Engineer: The target is a phage head-tail adapter protein from Clostridium: MNMILESFKKDLITYTIADGYFDREKGEYIKSEKKEITFKGAILPLSEKDLKYLEEGSYSLDDVKLYTNISLQNNSYVTDIVEKKHYKIYGVREYNIIDSTFKRYYMKRVEKIND

The starting nanobody, numbered sequentially along its chain, is: EVQLVESGGGLVQPGGSLRLSCAASGRTSSIEIMAWYRQAPGKGRELVAGIAFVRFIEYADSVKGRFTISRDNAKNTLYLQMNSLRPEDTAVYYCAAFTLGGLPGPDIEKNMKSYWGQGTLVTVSS

A model of the two together, with the target as the first chain:
């Protein structure tokens, strides 16, 4: 992770669905549930270079990019706890990976996460 | 290349104020983040404040509420307004500028480049 990006890293939350399973000891099915995963990431504004990779009409000036070392799925949600802002990851439009442990995602701001 | 020149450091009494400036020149259009770092004697260099574009701002906890970072993109100048100065703010303050991504094309660069000024001394003493 680049040193300046470490300075911008903060605690963020993403969401996954834990699969349901059968509990043999209790003799019952445990249903799927939504789980929060905390991770570190840096959220930054789009630059001119970013705009060259994004399709015209597919972004707004309020869109942001996320740098992190974890893998996130397209259409996943990210929450910034401190700023109380929610984002949705949209289609991967990256041609660059800064290094092998470093990933860049593009996100749009949303008012709430969908269940 | 990018050159950075700091100014505005000096000696000030506790509770006083100083305004640091950092003039950027050269190939400044590629700069995505600018920041102030400081290094006190016997300590490592630490982030004081960073700004991406003009709006995404991060501060060290020790300076929140007292320091304000700002950037004038038209003048390629970074500022740090330091108020309510304390003796523990004594340090050499460095201006830094960063590029974050590679350009499109076959020579995709993963390199993030950093550019640093030579520093300006701030001394807070009774």
């Amino acid at each position: 992770m680049n040193m300046i990006l470490e300075s911008f890293k903060k605690d963020l939350i993403t969401y996954t669905i834990a699969d349901g399973y059968f509990d043999r000891e209790k003799g019952e099915y445990i249903k799927s549930e939504k789980k929060e995963i905390t991770f570190k990431g840096a959220i930054l504004p789009l630059s001119e270079k970013d705009l060259k990779y994004l399709e015209e009409g597919s972004y707004s000036l309020d869109d942001v990019k996320l740098y992190t070392n974890i893998s996130l799925q397209n259409n996943s949600y990210v929450t910034d706890i401190v700023e109380k802002k929610h984002y949705k990851i949209y289609g991967v439009r990256e041609y660059n990976i800064i290094d092998s442990t470093f990933k860049r995602y593009y996100m749009k701001r949303v008012e709430k996460i969908n269940d | 290349e990018v050159q950075l020149v700091e100014s505005g450091g000096g000696l000030v009494q506790p509770g006083g104020s100083l305004r640091l400036s950092c003039a950027a020149s050269g190939r400044t259009s590629s700069i995505e983040i600018m920041a102030w770092y400081r290094q006190a004697p016997g300590k490592g260099r630490e982030l004081v404040a960073g700004i991406a574009f003009v709006r995404f701002i991060e501060y060290a906890d020790s300076v929140k509420g007292r320091f304000t970072i700002s950037r004038d993109n038209a003048k390629n100048t970074l500022y740090l307004q330091m108020n309510s100065l304390r003796p523990e703010d004594t340090a050499v303050y460095y201006c830094a500028a960063f590029t974050l991504g590679g350009l499109p094309g076959p020579d995709i660069e993963k390199n993030m480049k950093s550019y640093w000024g030579q520093g300006t001394l701030v001394t807070v003493s009774s």

Analyst: Structures and binding effects alike come from computer modelling rather than measurement.

Engineer: The first candidate is E32→S in CDR1. The binder's glutamate rests against target S47 and forms a salt bridge with K65, but also lies near the negatively charged D50. What happens?

Analyst: The mutation is expected to reduce affinity sharply, so the starting sequence remains the working design. No reliable bound arrangement emerges, which leaves the serine's contacts unknown. The salt bridge probably matters more than any repulsion from target D50.

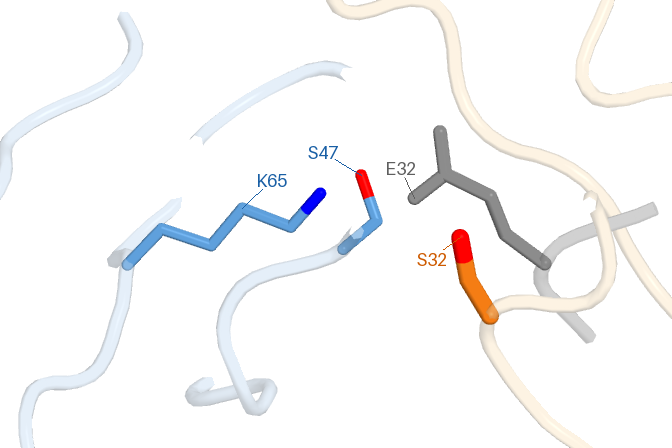
E32→S is shown with the old side chain in gray, the new one in orange, and target S47 and K65 in blue. Each close-up shows one of several predicted models, with close polar atoms joined by dashes; the description keeps to bonds found in a majority of the models.

Engineer: What about I108→Y in CDR3, where the isoleucine has no stable contact with the target?

Analyst: Predicted affinity hardly moves, and isoleucine stays. The tyrosine lies against target Y67, Y95 and F102, with a backbone hydrogen bond to Y95. These contacts do not explain why there is no gain.

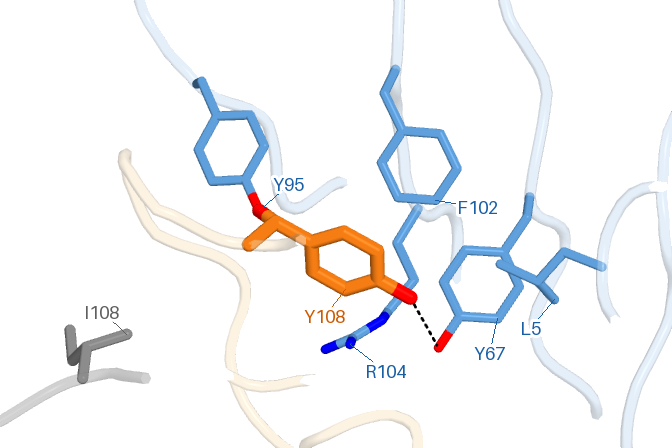
I108→Y appears with target L5, Y67, Y95, F102 and R104, with the old binder overlaid on the new pose.

Engineer: Binder G105, also in CDR3, has no lasting contact either. How does G105→D fare?

Analyst: It is expected to enhance affinity and enters the working design. The aspartate itself finds no steady partner. Elsewhere, the binder's framework residues Y37 and R45 now meet target M3, and Y37 hydrogen-bonds to target S7, while binder L100 leaves target L5. Replacing a flexible glycine may restrict the loop and change how the nanobody sits.

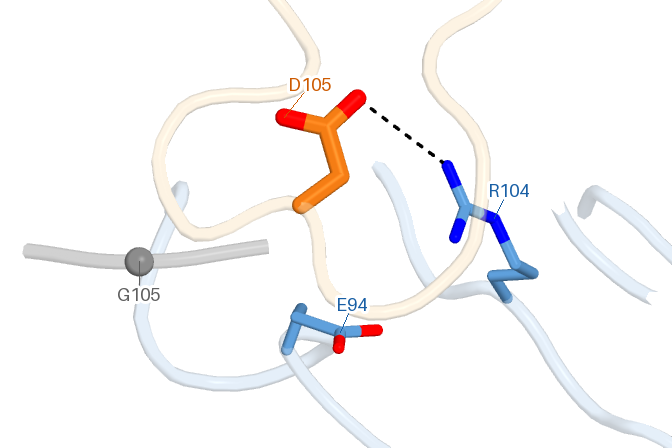
G105→D appears with target E94 and R104, with the old binder overlaid on the new pose.

Engineer: In the same loop, binder G102 only grazes target K49 and R104. What does G102→A do?

Analyst: Affinity is expected to stay about the same, so the glycine is kept. Alanine settles against target K49 and D50, but a methyl group probably gains little beside charged residues.

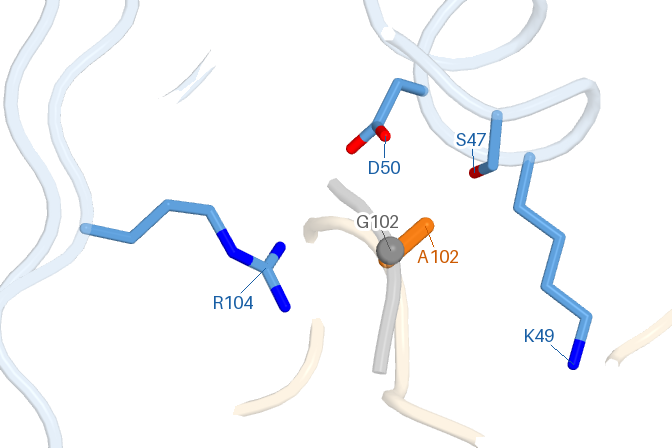
G102→A is shown beside target S47, K49, D50 and R104.

Engineer: In CDR2, binder F53 leans on target P45. What follows from F53→S?

Analyst: This candidate is expected to enhance affinity, and it becomes the working design. Serine only brushes target P45. Binder L103 gains contact with target D50 and binder I108 with target R104, while binder A52 loses target F8. Removing the bulky ring may let CDR3 settle more closely.

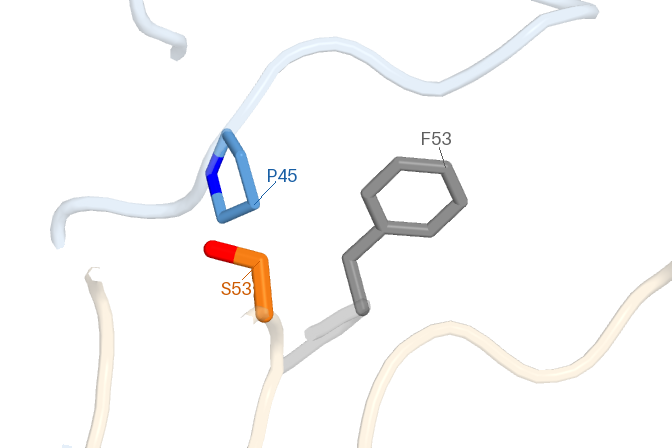
F53→S is shown next to target P45.

Engineer: And K113→Q? That CDR3 lysine scarcely reaches target N2.

Analyst: No real change in affinity is predicted, and lysine remains. Glutamine makes equally faint contact with target N2, suggesting that the charge matters little here.

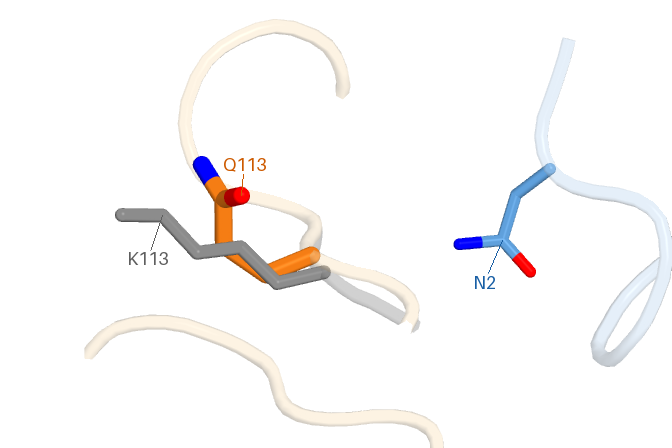
K113→Q is shown next to target N2.

Engineer: In the working design, binder I108 now sits against target Y67, F102, K103 and R104. How does I108→L compare?

Analyst: The two are level in expected affinity, so the mutation is not carried forward. Leucine touches the same residues, and this patch seems indifferent to where the side chain branches.

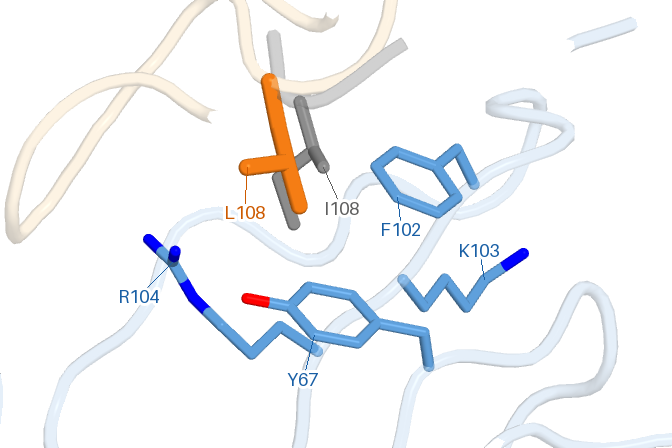
I108→L is drawn among target Y67, F102, K103 and R104.

Engineer: Binder L100 in CDR3 contacts target Y67. What comes of L100→F?

Analyst: It is expected to leave affinity much as it is, and leucine stays. The ring reaches target Y67, Y95, F102 and R104, while binder I108 trades target R104 for Y95. Binder Y37 loses its hydrogen bond to the backbone of target M3, and binder P104 leaves target Y53. The gains and losses plausibly cancel.

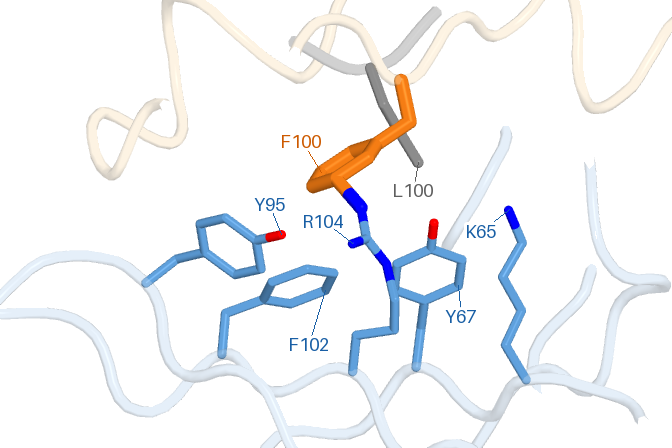
L100→F is drawn with target K65, Y67, Y95, F102 and R104.

Engineer: Back in CDR1, binder I33 nestles against target I4, F8 and L44. What is the prediction for I33→W?

Analyst: Tryptophan is expected to reduce affinity greatly, so isoleucine is retained. The new side chain keeps those neighbors and adds target L5. Binder L103 exchanges target D50 for R93, binder I108 gains target Y95, and binder Y37 loses its hydrogen bond to the target M3 backbone. The large ring probably crowds this hydrophobic patch and shifts the surrounding interface.

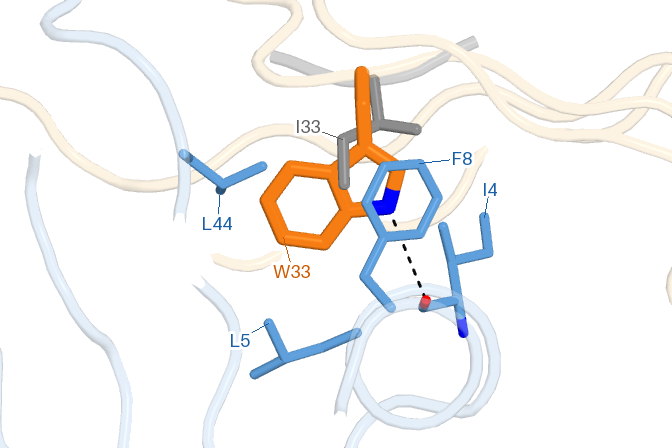
I33→W is shown against target I4, L5, F8 and L44.

Engineer: Binder F98 in CDR3 touches the same region, at target N2, I4 and L5. How about F98→L?

Analyst: The working design takes on this mutation, which is expected to enhance affinity. Leucine keeps target I4 and L5 but gives up N2. Binder E32 gains packing against target S47, and binder L103 reaches target L54 while replacing its packing on D50 with a backbone hydrogen bond. A smaller hydrophobic side chain may fit the target's N-terminal helix more comfortably.

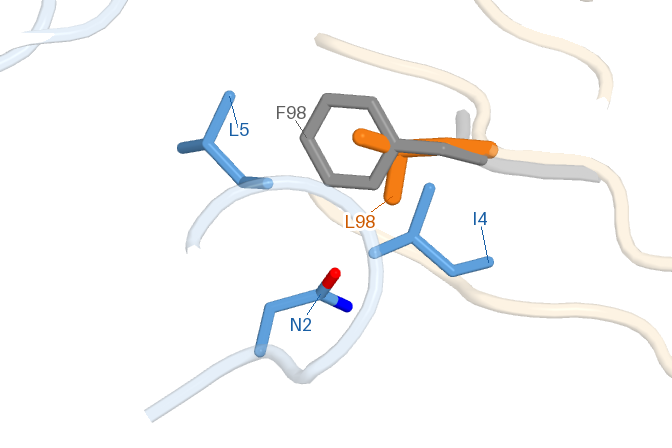
F98→L is shown with target N2, I4 and L5.

Engineer: What does E109→N do, given that this CDR3 glutamate lies against target F102?

Analyst: Expected affinity is essentially unchanged, and glutamate stays. Asparagine hydrogen-bonds to target D99 instead, perhaps exchanging one modest interaction for another.

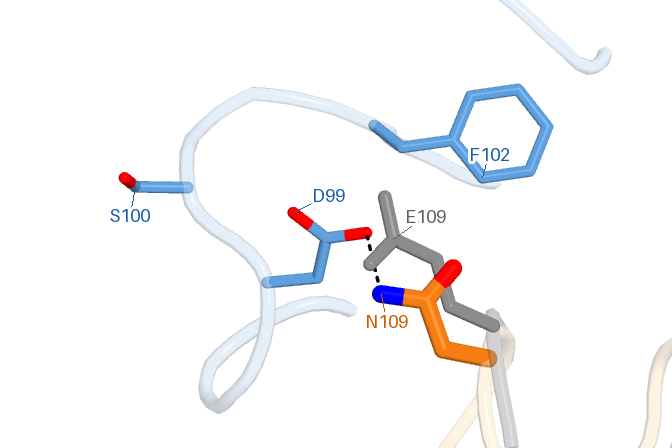
E109→N appears beside target D99, S100 and F102.

Engineer: At the base of CDR3, binder A96 touches target I4. How does A96→V turn out?

Analyst: It is expected to reduce affinity, so alanine is kept. Valine still touches target I4, but the binder's framework residue W116 no longer does. The branched side chain likely gets in its neighbor's way.

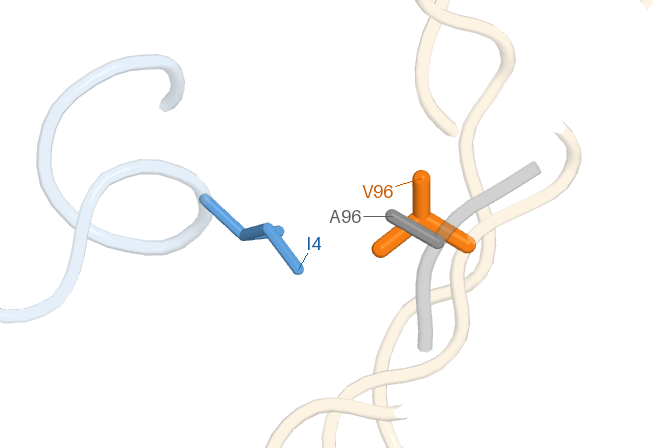
A96→V is shown against target I4.

Engineer: Binder P104 in CDR3 rests on target Y53. What about P104→G?

Analyst: The prediction is for similar affinity, and proline remains. Glycine only skims target Y53, but hydrogen bonds appear from binder S30 to target K49 and from binder E32 to target S47, along with a backbone hydrogen bond between binder G102 and target R104. These may offset the lost packing and rigidity.

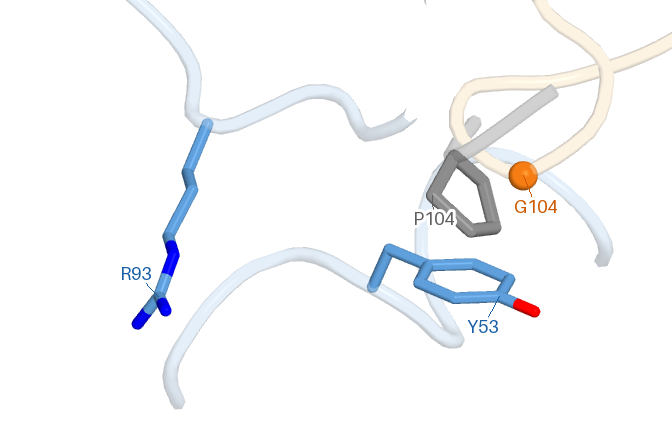
P104→G is drawn with target Y53 and R93.

Engineer: In that loop, binder G101 makes a backbone hydrogen bond with target R104. What is the effect of G101→V?

Analyst: Valine is expected to reduce affinity and is left out. It loses that bond and makes only glancing contact with target K49. Binder L100 gives up target Y67 for a backbone hydrogen bond to K49. Binder L103 also meets K49 but loses its backbone bond to target D50, and binder E32 switches from packing to hydrogen bonding with target S47. Glycine probably permits a loop shape that valine cannot easily adopt.

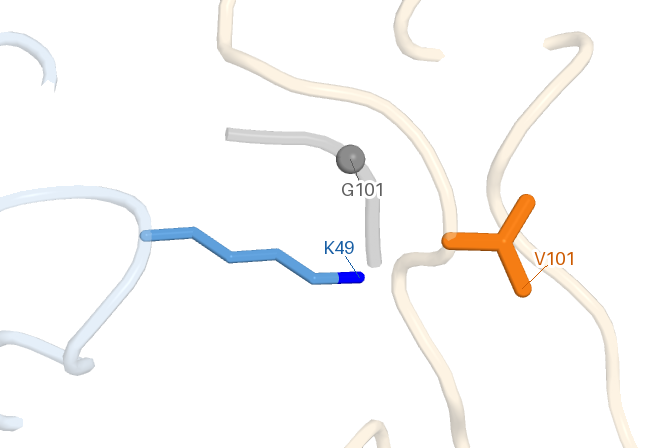
G101→V appears with target K49, with the old binder overlaid on the new pose.

Engineer: Binder I108 still contacts target Y67, F102, K103 and R104. How does I108→P do?

Analyst: It is expected neither to enhance nor to reduce affinity appreciably, so isoleucine stays. Proline keeps all those partners except target R104. Together with tyrosine and leucine, it suggests that this position accepts a range of largely nonpolar shapes.

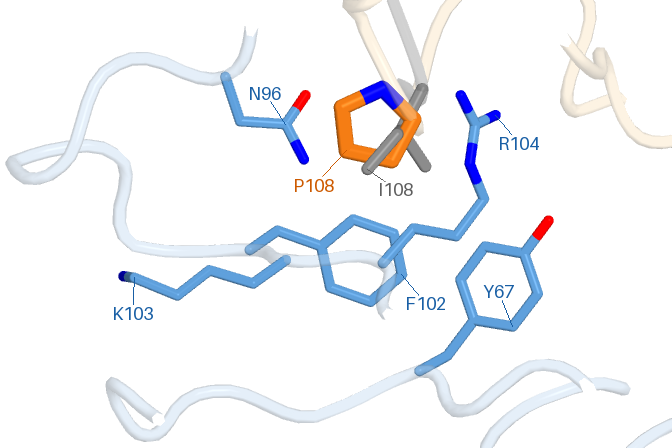
I108→P is drawn among target Y67, N96, F102, K103 and R104.

Engineer: And A96→W, at the binder alanine that sits against target I4?

Analyst: This mutation is expected to reduce affinity by a wide margin, and the working design is unchanged. Tryptophan reaches target I4 and F8, but binder I33 loses target I4, and binder Y37 loses its packing against target M3 and I4. As with valine, extra bulk seems to displace neighbors from the helix, here more severely.

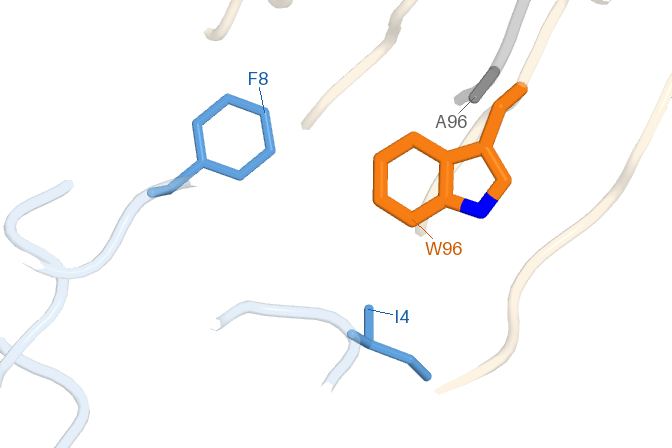
A96→W is shown against target I4 and F8.

Engineer: Which design ranks highest overall?

Analyst: The one carrying F53→S, F98→L and G105→D, which together are expected to enhance affinity greatly over the start. Its interface is modelled with confidence, and its sequence is: EVQLVESGGGLVQPGGSLRLSCAASGRTSSIEIMAWYRQAPGKGRELVAGIASVRFIEYADSVKGRFTISRDNAKNTLYLQMNSLRPEDTAVYYCAALTLGGLPDPDIEKNMKSYWGQGTLVTVSS

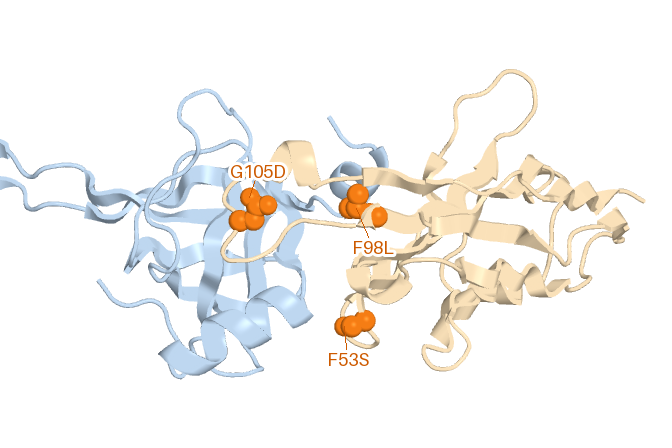
The whole final complex is shown with the target in pale blue, the binder in pale orange, and the side chains from F53→S, F98→L and G105→D as orange spheres.

Engineer: So what does this target want from a binder?

Analyst: The predictions favor a closely fitted hydrophobic surface around the target's N-terminal helix, at M3, I4, L5 and F8. Binder I33, Y37, A96, L98 and W116 supply much of it, with Y37 adding hydrogen bonds. Size matters here: isoleucine is preferred to tryptophan at 33, alanine to valine or tryptophan at 96, and leucine to phenylalanine at 98.

They also favor glutamate at binder position 32, paired with target K65, and a small serine at binder position 53, while binder F56 covers target I43, L44, P45 and V64. In CDR3, glycine suits position 101 and aspartate position 105, both making backbone hydrogen bonds with target R104 in the final model. Binder L103 lies against target Y53, L54, V92 and Y106, and a largely nonpolar residue at binder position 108 covers target Y67 and F102.

The changes to avoid are removing the salt bridge, crowding the helix and putting a branched side chain at binder position 101. The substitutions at binder positions 100, 102, 104, 108, 109 and 113 are tolerated without benefit, even where they add contacts, so touching more of the target does not by itself raise predicted affinity.